# Shaping a nanobody for a HicB-like antitoxin

The target is a protein containing a HicB-like antitoxin domain, of the kind found in bacterial toxin-antitoxin systems. The site addressed by our nanobody spans strands, a neighboring helical surface and nearby loops.

Target sequence: MKKAFRYNIIFRPEPEGGFTAIIPSLPGCVTHGRNLLEAKRMATDAIEGYIASLEKHKEPIPNDEENFFASVEVKSIHVHG

Starting nanobody: QWQLVESGGGLVQAGGSLRLSCTASGFTFSLYVMGWYRQTAGNEREWVALIDTRGFQQYADSVKGRFTISRDNAKNTVYLQMNSLKPEDTAVYYCTAIRRIGGGGLEKYWGQGTPVTVSS

Modelled complex:
């Protein structure tokens, strides 16, 4: 019986083309794709490999199931300050 | 001051092999995802391979099964073993080092490149 795991991904467009995929909850899990579809596929593969390594070494496995992203706007003190 | 120094490029016949190396300094190598890109004249850079901080390897479809990326953290070096080379592999190969620095930010370094020419 396998529990479902979810991981949040940040996709960053690169000046040289394509996207870098960053998985914040998995330190050092970063990959690339030529477009968003490929970047998502590569990220899925990279996450699975990362988790397999954690399992093999009996390290804690993070899960983003309860995590979410939000944004806030902050004031700049350097404008008319 | 950080550095990435590629070596091992050259001229090789189709079907041959070449091993690229990239030695890093000026940062904690084990914290970085290492990779290789390549570029032909007049074209955008093309991703080739990545190896993450835990040693997980990923490849572009065009090189899968022919190229192998590896790293030696004790020597601060990433390698690209290129087998069964084809004329379309002709490019300047660039080493890159990537680390997340918070949120969606990246620290990304590029080497100067090492040229590879595959003749038919």

Residues are numbered sequentially along each chain, without an antibody numbering scheme. Every structure here is predicted, and every outcome is computed from those structures rather than measured. Each step is compared with the current lead, the best design so far, beginning with the starting nanobody.

## 1. What does Q58L do in CDR2?

Q58L makes the modelled interaction much weaker. The binder's glutamine hydrogen-bonds to target T31, D45 and the backbone of M42, while resting against M42 and A46. Leucine's side chain cannot make those bonds, which may be why the variant has no reliable predicted pose.

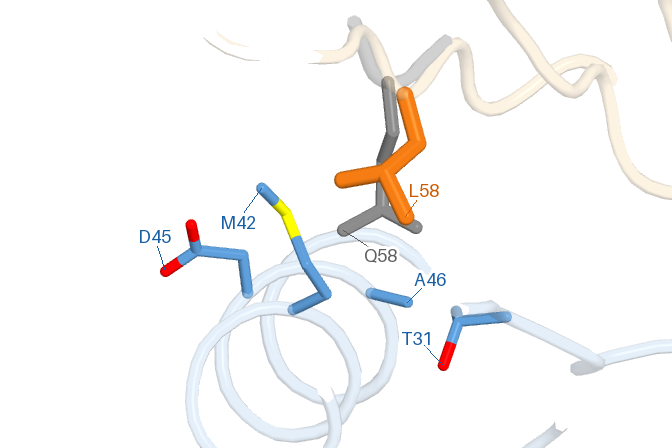
Q58L is shown with the old side chain in gray, the new one in orange, and target T31, M42, D45 and A46 in blue. Dashes in these pictures mark polar contacts in a single prediction; the text counts only contacts that most of the models share.

## 2. How do L50Y and F56R fare together?

With L50Y and F56R in CDR2, predicted binding falls sharply and the nanobody's placement is uncertain. In the lead, L50 touches target T31, and F56 lies against the target helix at D45, A46 and G49. This pair alone cannot tell us which substitution is responsible.

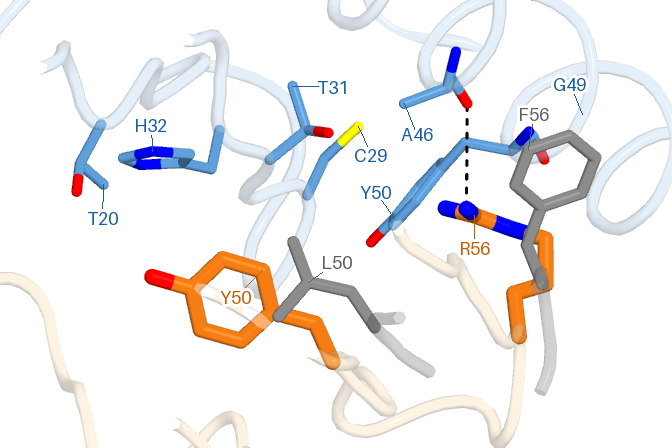
F56R and L50Y appear with target T20, C29, T31, H32, A46, G49 and Y50.

## 3. What happens with R54L?

R54L weakens the modelled interaction, leaving no dependable pose. This CDR2 arginine leans on target Y50 and S53, hydrogen-bonds to S53 and forms a salt bridge with E59. Leucine offers only hydrocarbon, so losing the polar contacts is a likely cause.

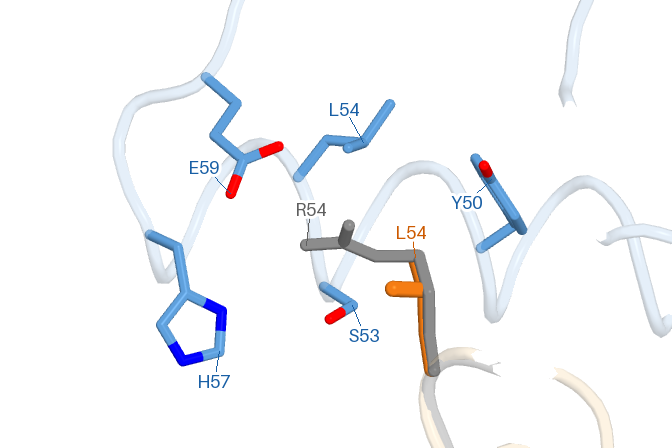
R54L is drawn beside target Y50, S53, L54, H57 and E59.

## 4. Does D52F suit CDR2?

The computed interaction gets weaker with D52F. The binder's aspartate only grazes target G28 and Y50. A rigid aromatic ring may be hard to accommodate there, though the variant's pose is too uncertain to confirm it.

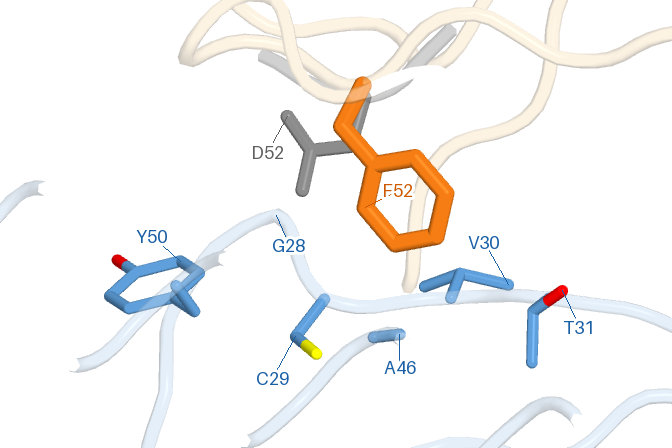
D52F is shown among target G28, C29, V30, T31, A46 and Y50.

## 5. What does Q58W change?

Q58W leaves the modelled interaction far weaker, with no convincing placement. Tryptophan can donate a hydrogen bond, but its broad ring probably cannot reproduce glutamine's links to target T31, M42 and D45.

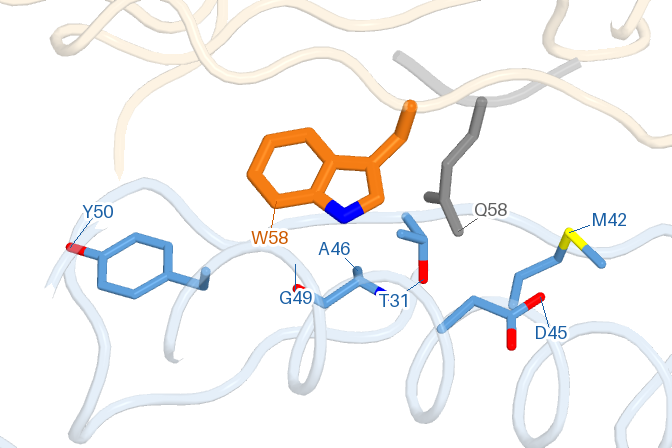
Q58W appears with target T31, M42, D45, A46, G49 and Y50.

## 6. How does the charge of L50D play out?

Predicted binding is much weaker with L50D, and the pose is unresolved. The binder's leucine sits against target T31. Aspartate is costly to remove from water, which could make it a poor fit for that contact.

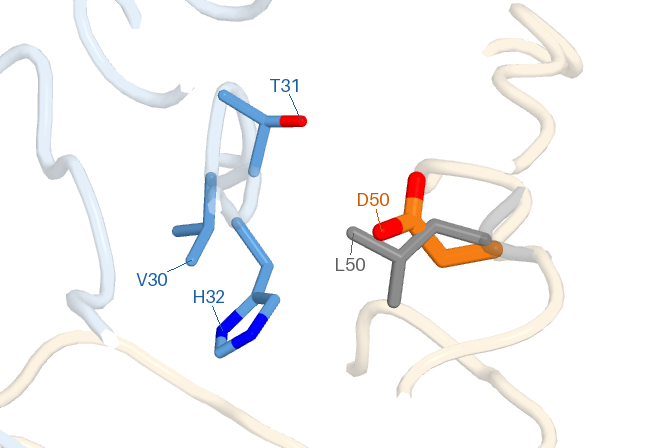
L50D is laid onto the lead's pose near target V30, T31 and H32.

## 7. What does V33W do in CDR1?

V33W greatly weakens the modelled interaction. The binder's compact valine nestles against target G28 and V30. Tryptophan may need more room than this close approach allows, but there is no trustworthy pose to check.

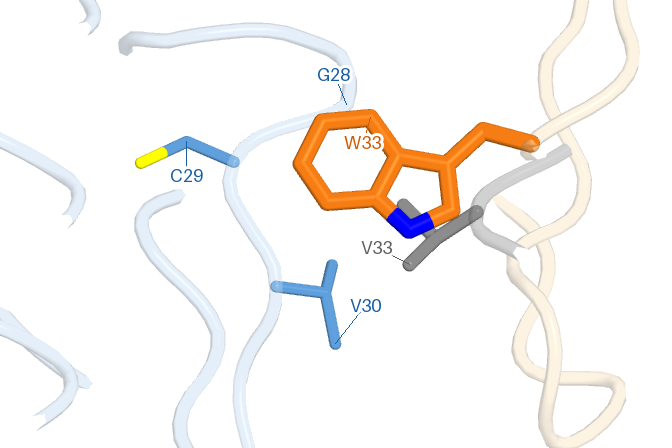
V33W is drawn with target G28, C29 and V30.

## 8. What about L50Y alone?

L50Y leaves the modelled interaction about the same, so the lead keeps its leucine. The new tyrosine preserves the contact with target T31 and also reaches H32, without evident benefit. This points to F56R, alone or in combination, as the problem in step 2.

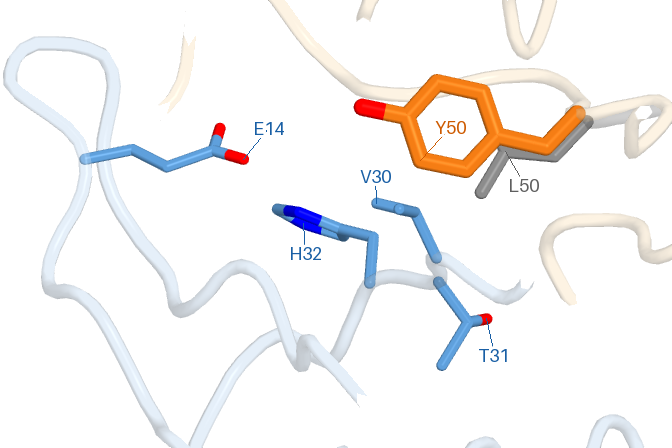
L50Y appears beside target E14, V30, T31 and H32.

## 9. What follows from reversing a charge with R54D?

R54D makes predicted binding far weaker and the placement unreliable. Aspartate is probably too short to match arginine's contacts with target Y50 and S53, and it could repel target E59. That would fit a larger loss than neutral leucine causes.

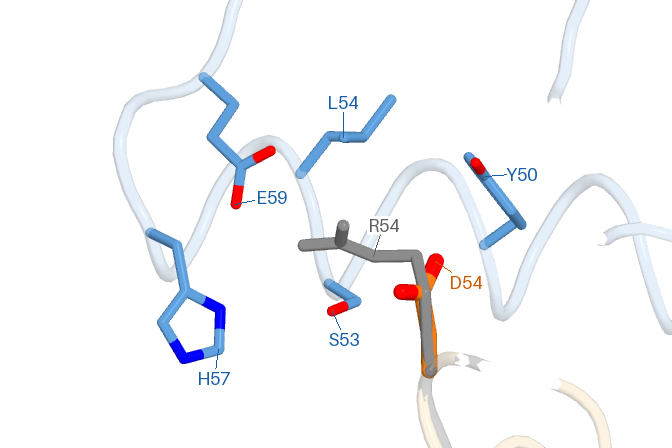
R54D is overlaid on the lead's pose with target Y50, S53, L54, H57 and E59.

## 10. How does T53H affect CDR2?

The modelled interaction gets much weaker with T53H, and no clear pose emerges. The binder's threonine rests on target G28. Because glycine has no side chain, this is a close approach to backbone, where a histidine ring may not fit.

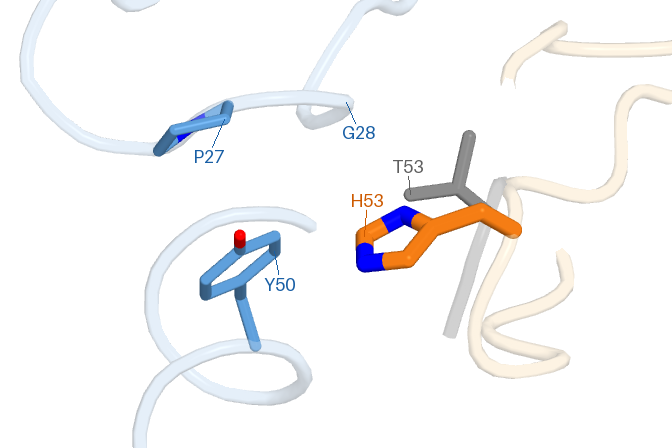
T53H is placed on the lead's pose beside target P27, G28 and Y50.

## 11. What do L50I and L106F do as a pair?

Together, L50I and L106F weaken the computed interaction and leave the pose in doubt. In the lead, L50 meets target T31, while L106 in CDR3 lies across target R12, T20 and I22. Both substitutions stay hydrophobic, suggesting a problem of shape, but their effects cannot be separated.

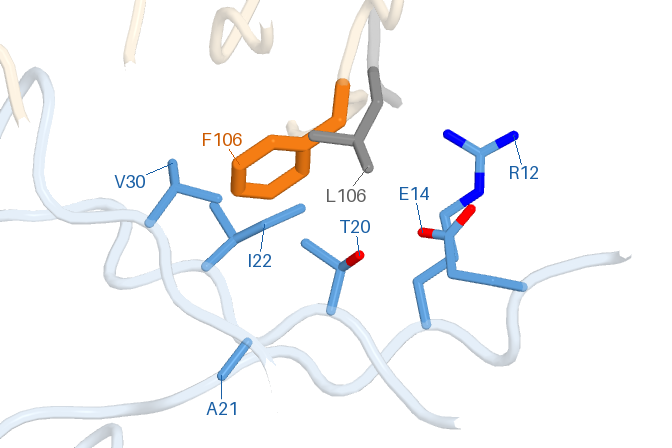
L106F is laid onto the lead's pose among target R12, E14, T20, A21, I22 and V30.

## 12. How does Q58I compare?

Q58I gives a far weaker modelled interaction, without a settled pose. Like leucine, isoleucine has no polar group to offer target T31, D45 or the M42 backbone. The losses with differently shaped replacements suggest that glutamine's hydrogen bonding matters.

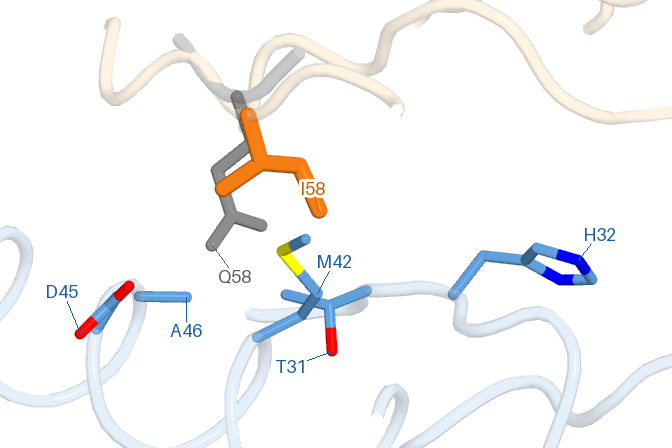
Q58I is shown with target T31, H32, M42, D45 and A46.

## 13. What comes of combining D52I and I98V?

With D52I and I98V, the modelled interaction gets stronger, and this variant becomes the current lead. Binder I52 presses against target Y50, which aspartate only brushed. In CDR3, position 98 skims target V30 both before and after, while binder Q58 loses its contact with target A46.

The new hydrophobic contact is a plausible explanation, with isoleucine perhaps fitting where phenylalanine does not. Neither substitution is tested alone, however, so the gain belongs to the pair.

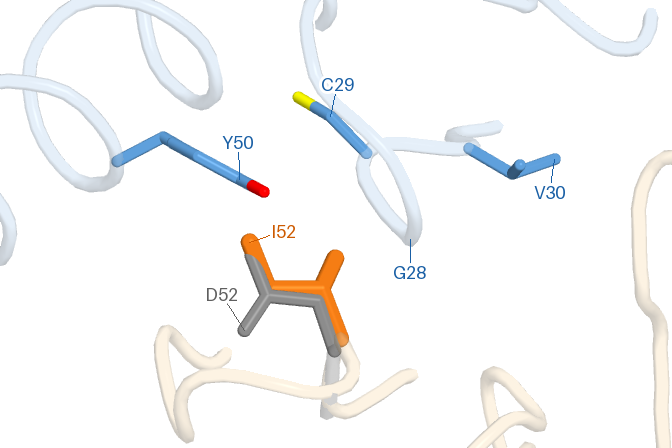
D52I appears with target G28, C29, V30 and Y50.

## 14. What does R100Y do in CDR3?

R100Y strengthens predicted binding and is carried forward. Tyrosine keeps arginine's contacts with target I22 and P24 and extends to I10. All are nonpolar, so an aromatic ring probably suits them better than a charged group. Elsewhere, binder R54 gains contact with target L54.

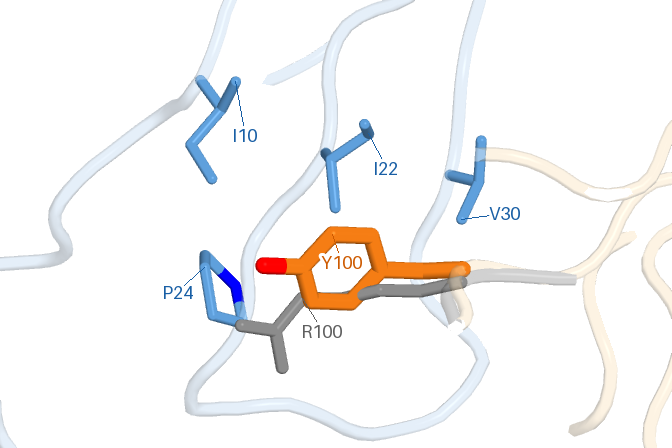
R100Y is drawn beside target I10, I22, P24 and V30.

## 15. How does exchanging rings with F56H turn out?

F56H makes the modelled interaction stronger and joins the current lead. Histidine still lies against target D45 and G49, giving up the A46 contact but adding a hydrogen bond to D45. A compact polar ring seems to suit this spot in a way that long, flexible arginine may not.

Nearby, binder T53 gains a backbone-to-backbone hydrogen bond with target G28, and binder Q58 regains the bond to target T31 seen in the starting design.

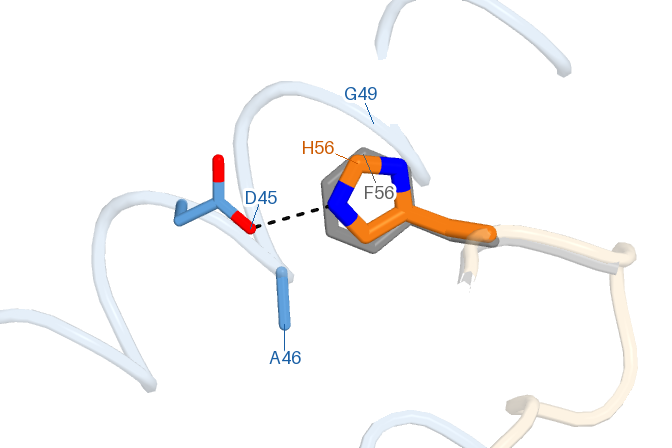
F56H is shown with target D45, A46 and G49.

## 16. What do G104D and L106Y change in CDR3?

Predicted binding is essentially unchanged by G104D and L106Y, and neither is kept. The tyrosine retains leucine's contacts with target R12, T20 and I22, and adds hydrogen bonds to E14 and T20. Binder position 104, however, loses its backbone hydrogen bond to target R12, and framework Y37 switches its hydrogen bond from target E14 to H32. The gains and losses may cancel.

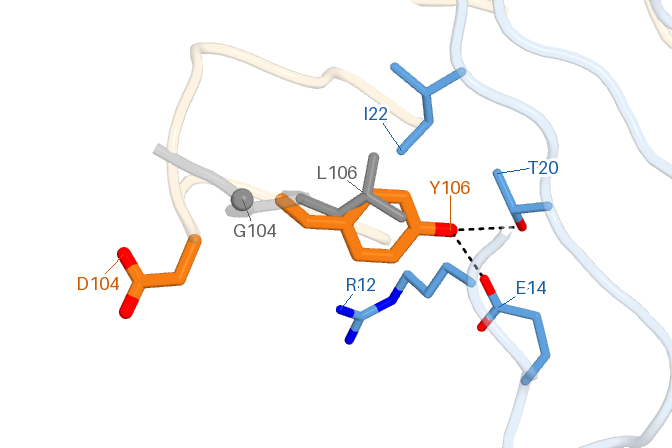
L106Y and G104D appear with target R12, E14, T20 and I22.

## 17. How do V33Y and Q58W behave together?

V33Y with Q58W makes the modelled interaction much weaker, with no credible pose, so the lead stands. Large rings replace both the valine against target G28 and V30 and the glutamine bonded to target T31, M42 and D45. Q58W is damaging by itself in step 5, so the part played by V33Y remains unknown.

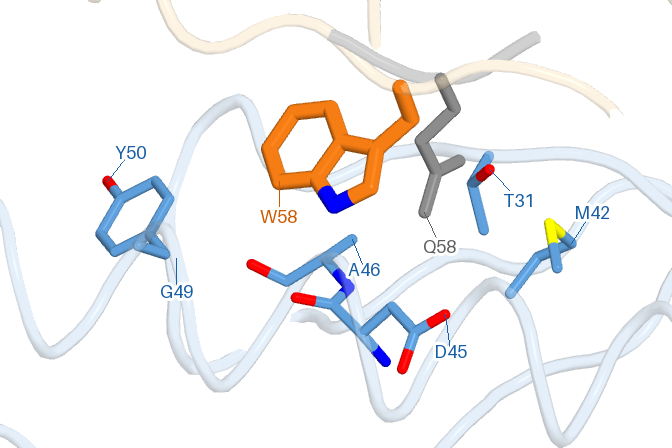
Q58W is drawn among target T31, M42, D45, A46, G49 and Y50.

## What this target wants from a binder

The best design in the series comes from step 15 and carries D52I, F56H, I98V and R100Y. Its interface is confidently predicted, and its modelled interaction is much stronger than that of the starting nanobody.

Final sequence: QWQLVESGGGLVQAGGSLRLSCTASGFTFSLYVMGWYRQTAGNEREWVALIITRGHQQYADSVKGRFTISRDNAKNTVYLQMNSLKPEDTAVYYCTAVRYIGGGGLEKYWGQGTPVTVSS

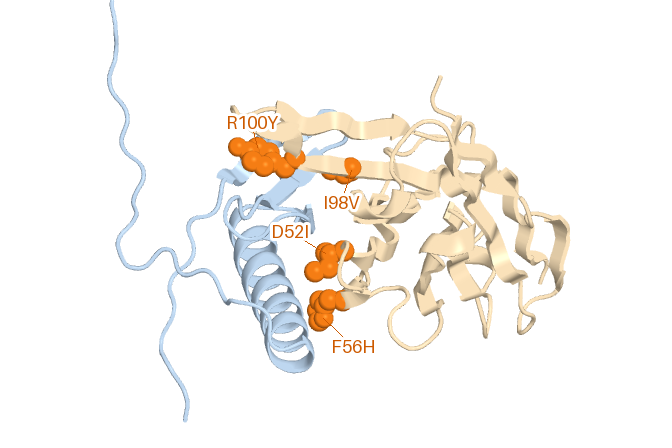
The whole final complex shows the target in pale blue and the binder in pale orange, with side chains that differ from the start as orange spheres.

In CDR2, the predictions favor well-placed polar groups: Q58 bonding to target T31, M42 and D45, H56 bonding to target D45, and R54 reaching target S53 and E59. They favor compact side chains at binder V33 and T53, beside target G28. Binder position 50 accepts leucine or tyrosine, and isoleucine at 52, tested only alongside I98V, appears to suit target Y50.

In CDR3, the predictions favor Y100 on the nonpolar patch of target I10, I22 and P24, with binder L106 covering the adjacent strands. Binder K108 pairs with target E14 and E16, and framework Y37, W47 and W110 add contacts, though none of these is varied here.

The predictions argue against hydrophobic replacements for binder Q58, removing or reversing the charge at 54, aspartate at 50, probably arginine at 56, and the bulky rings tried at 33, 52 and 53.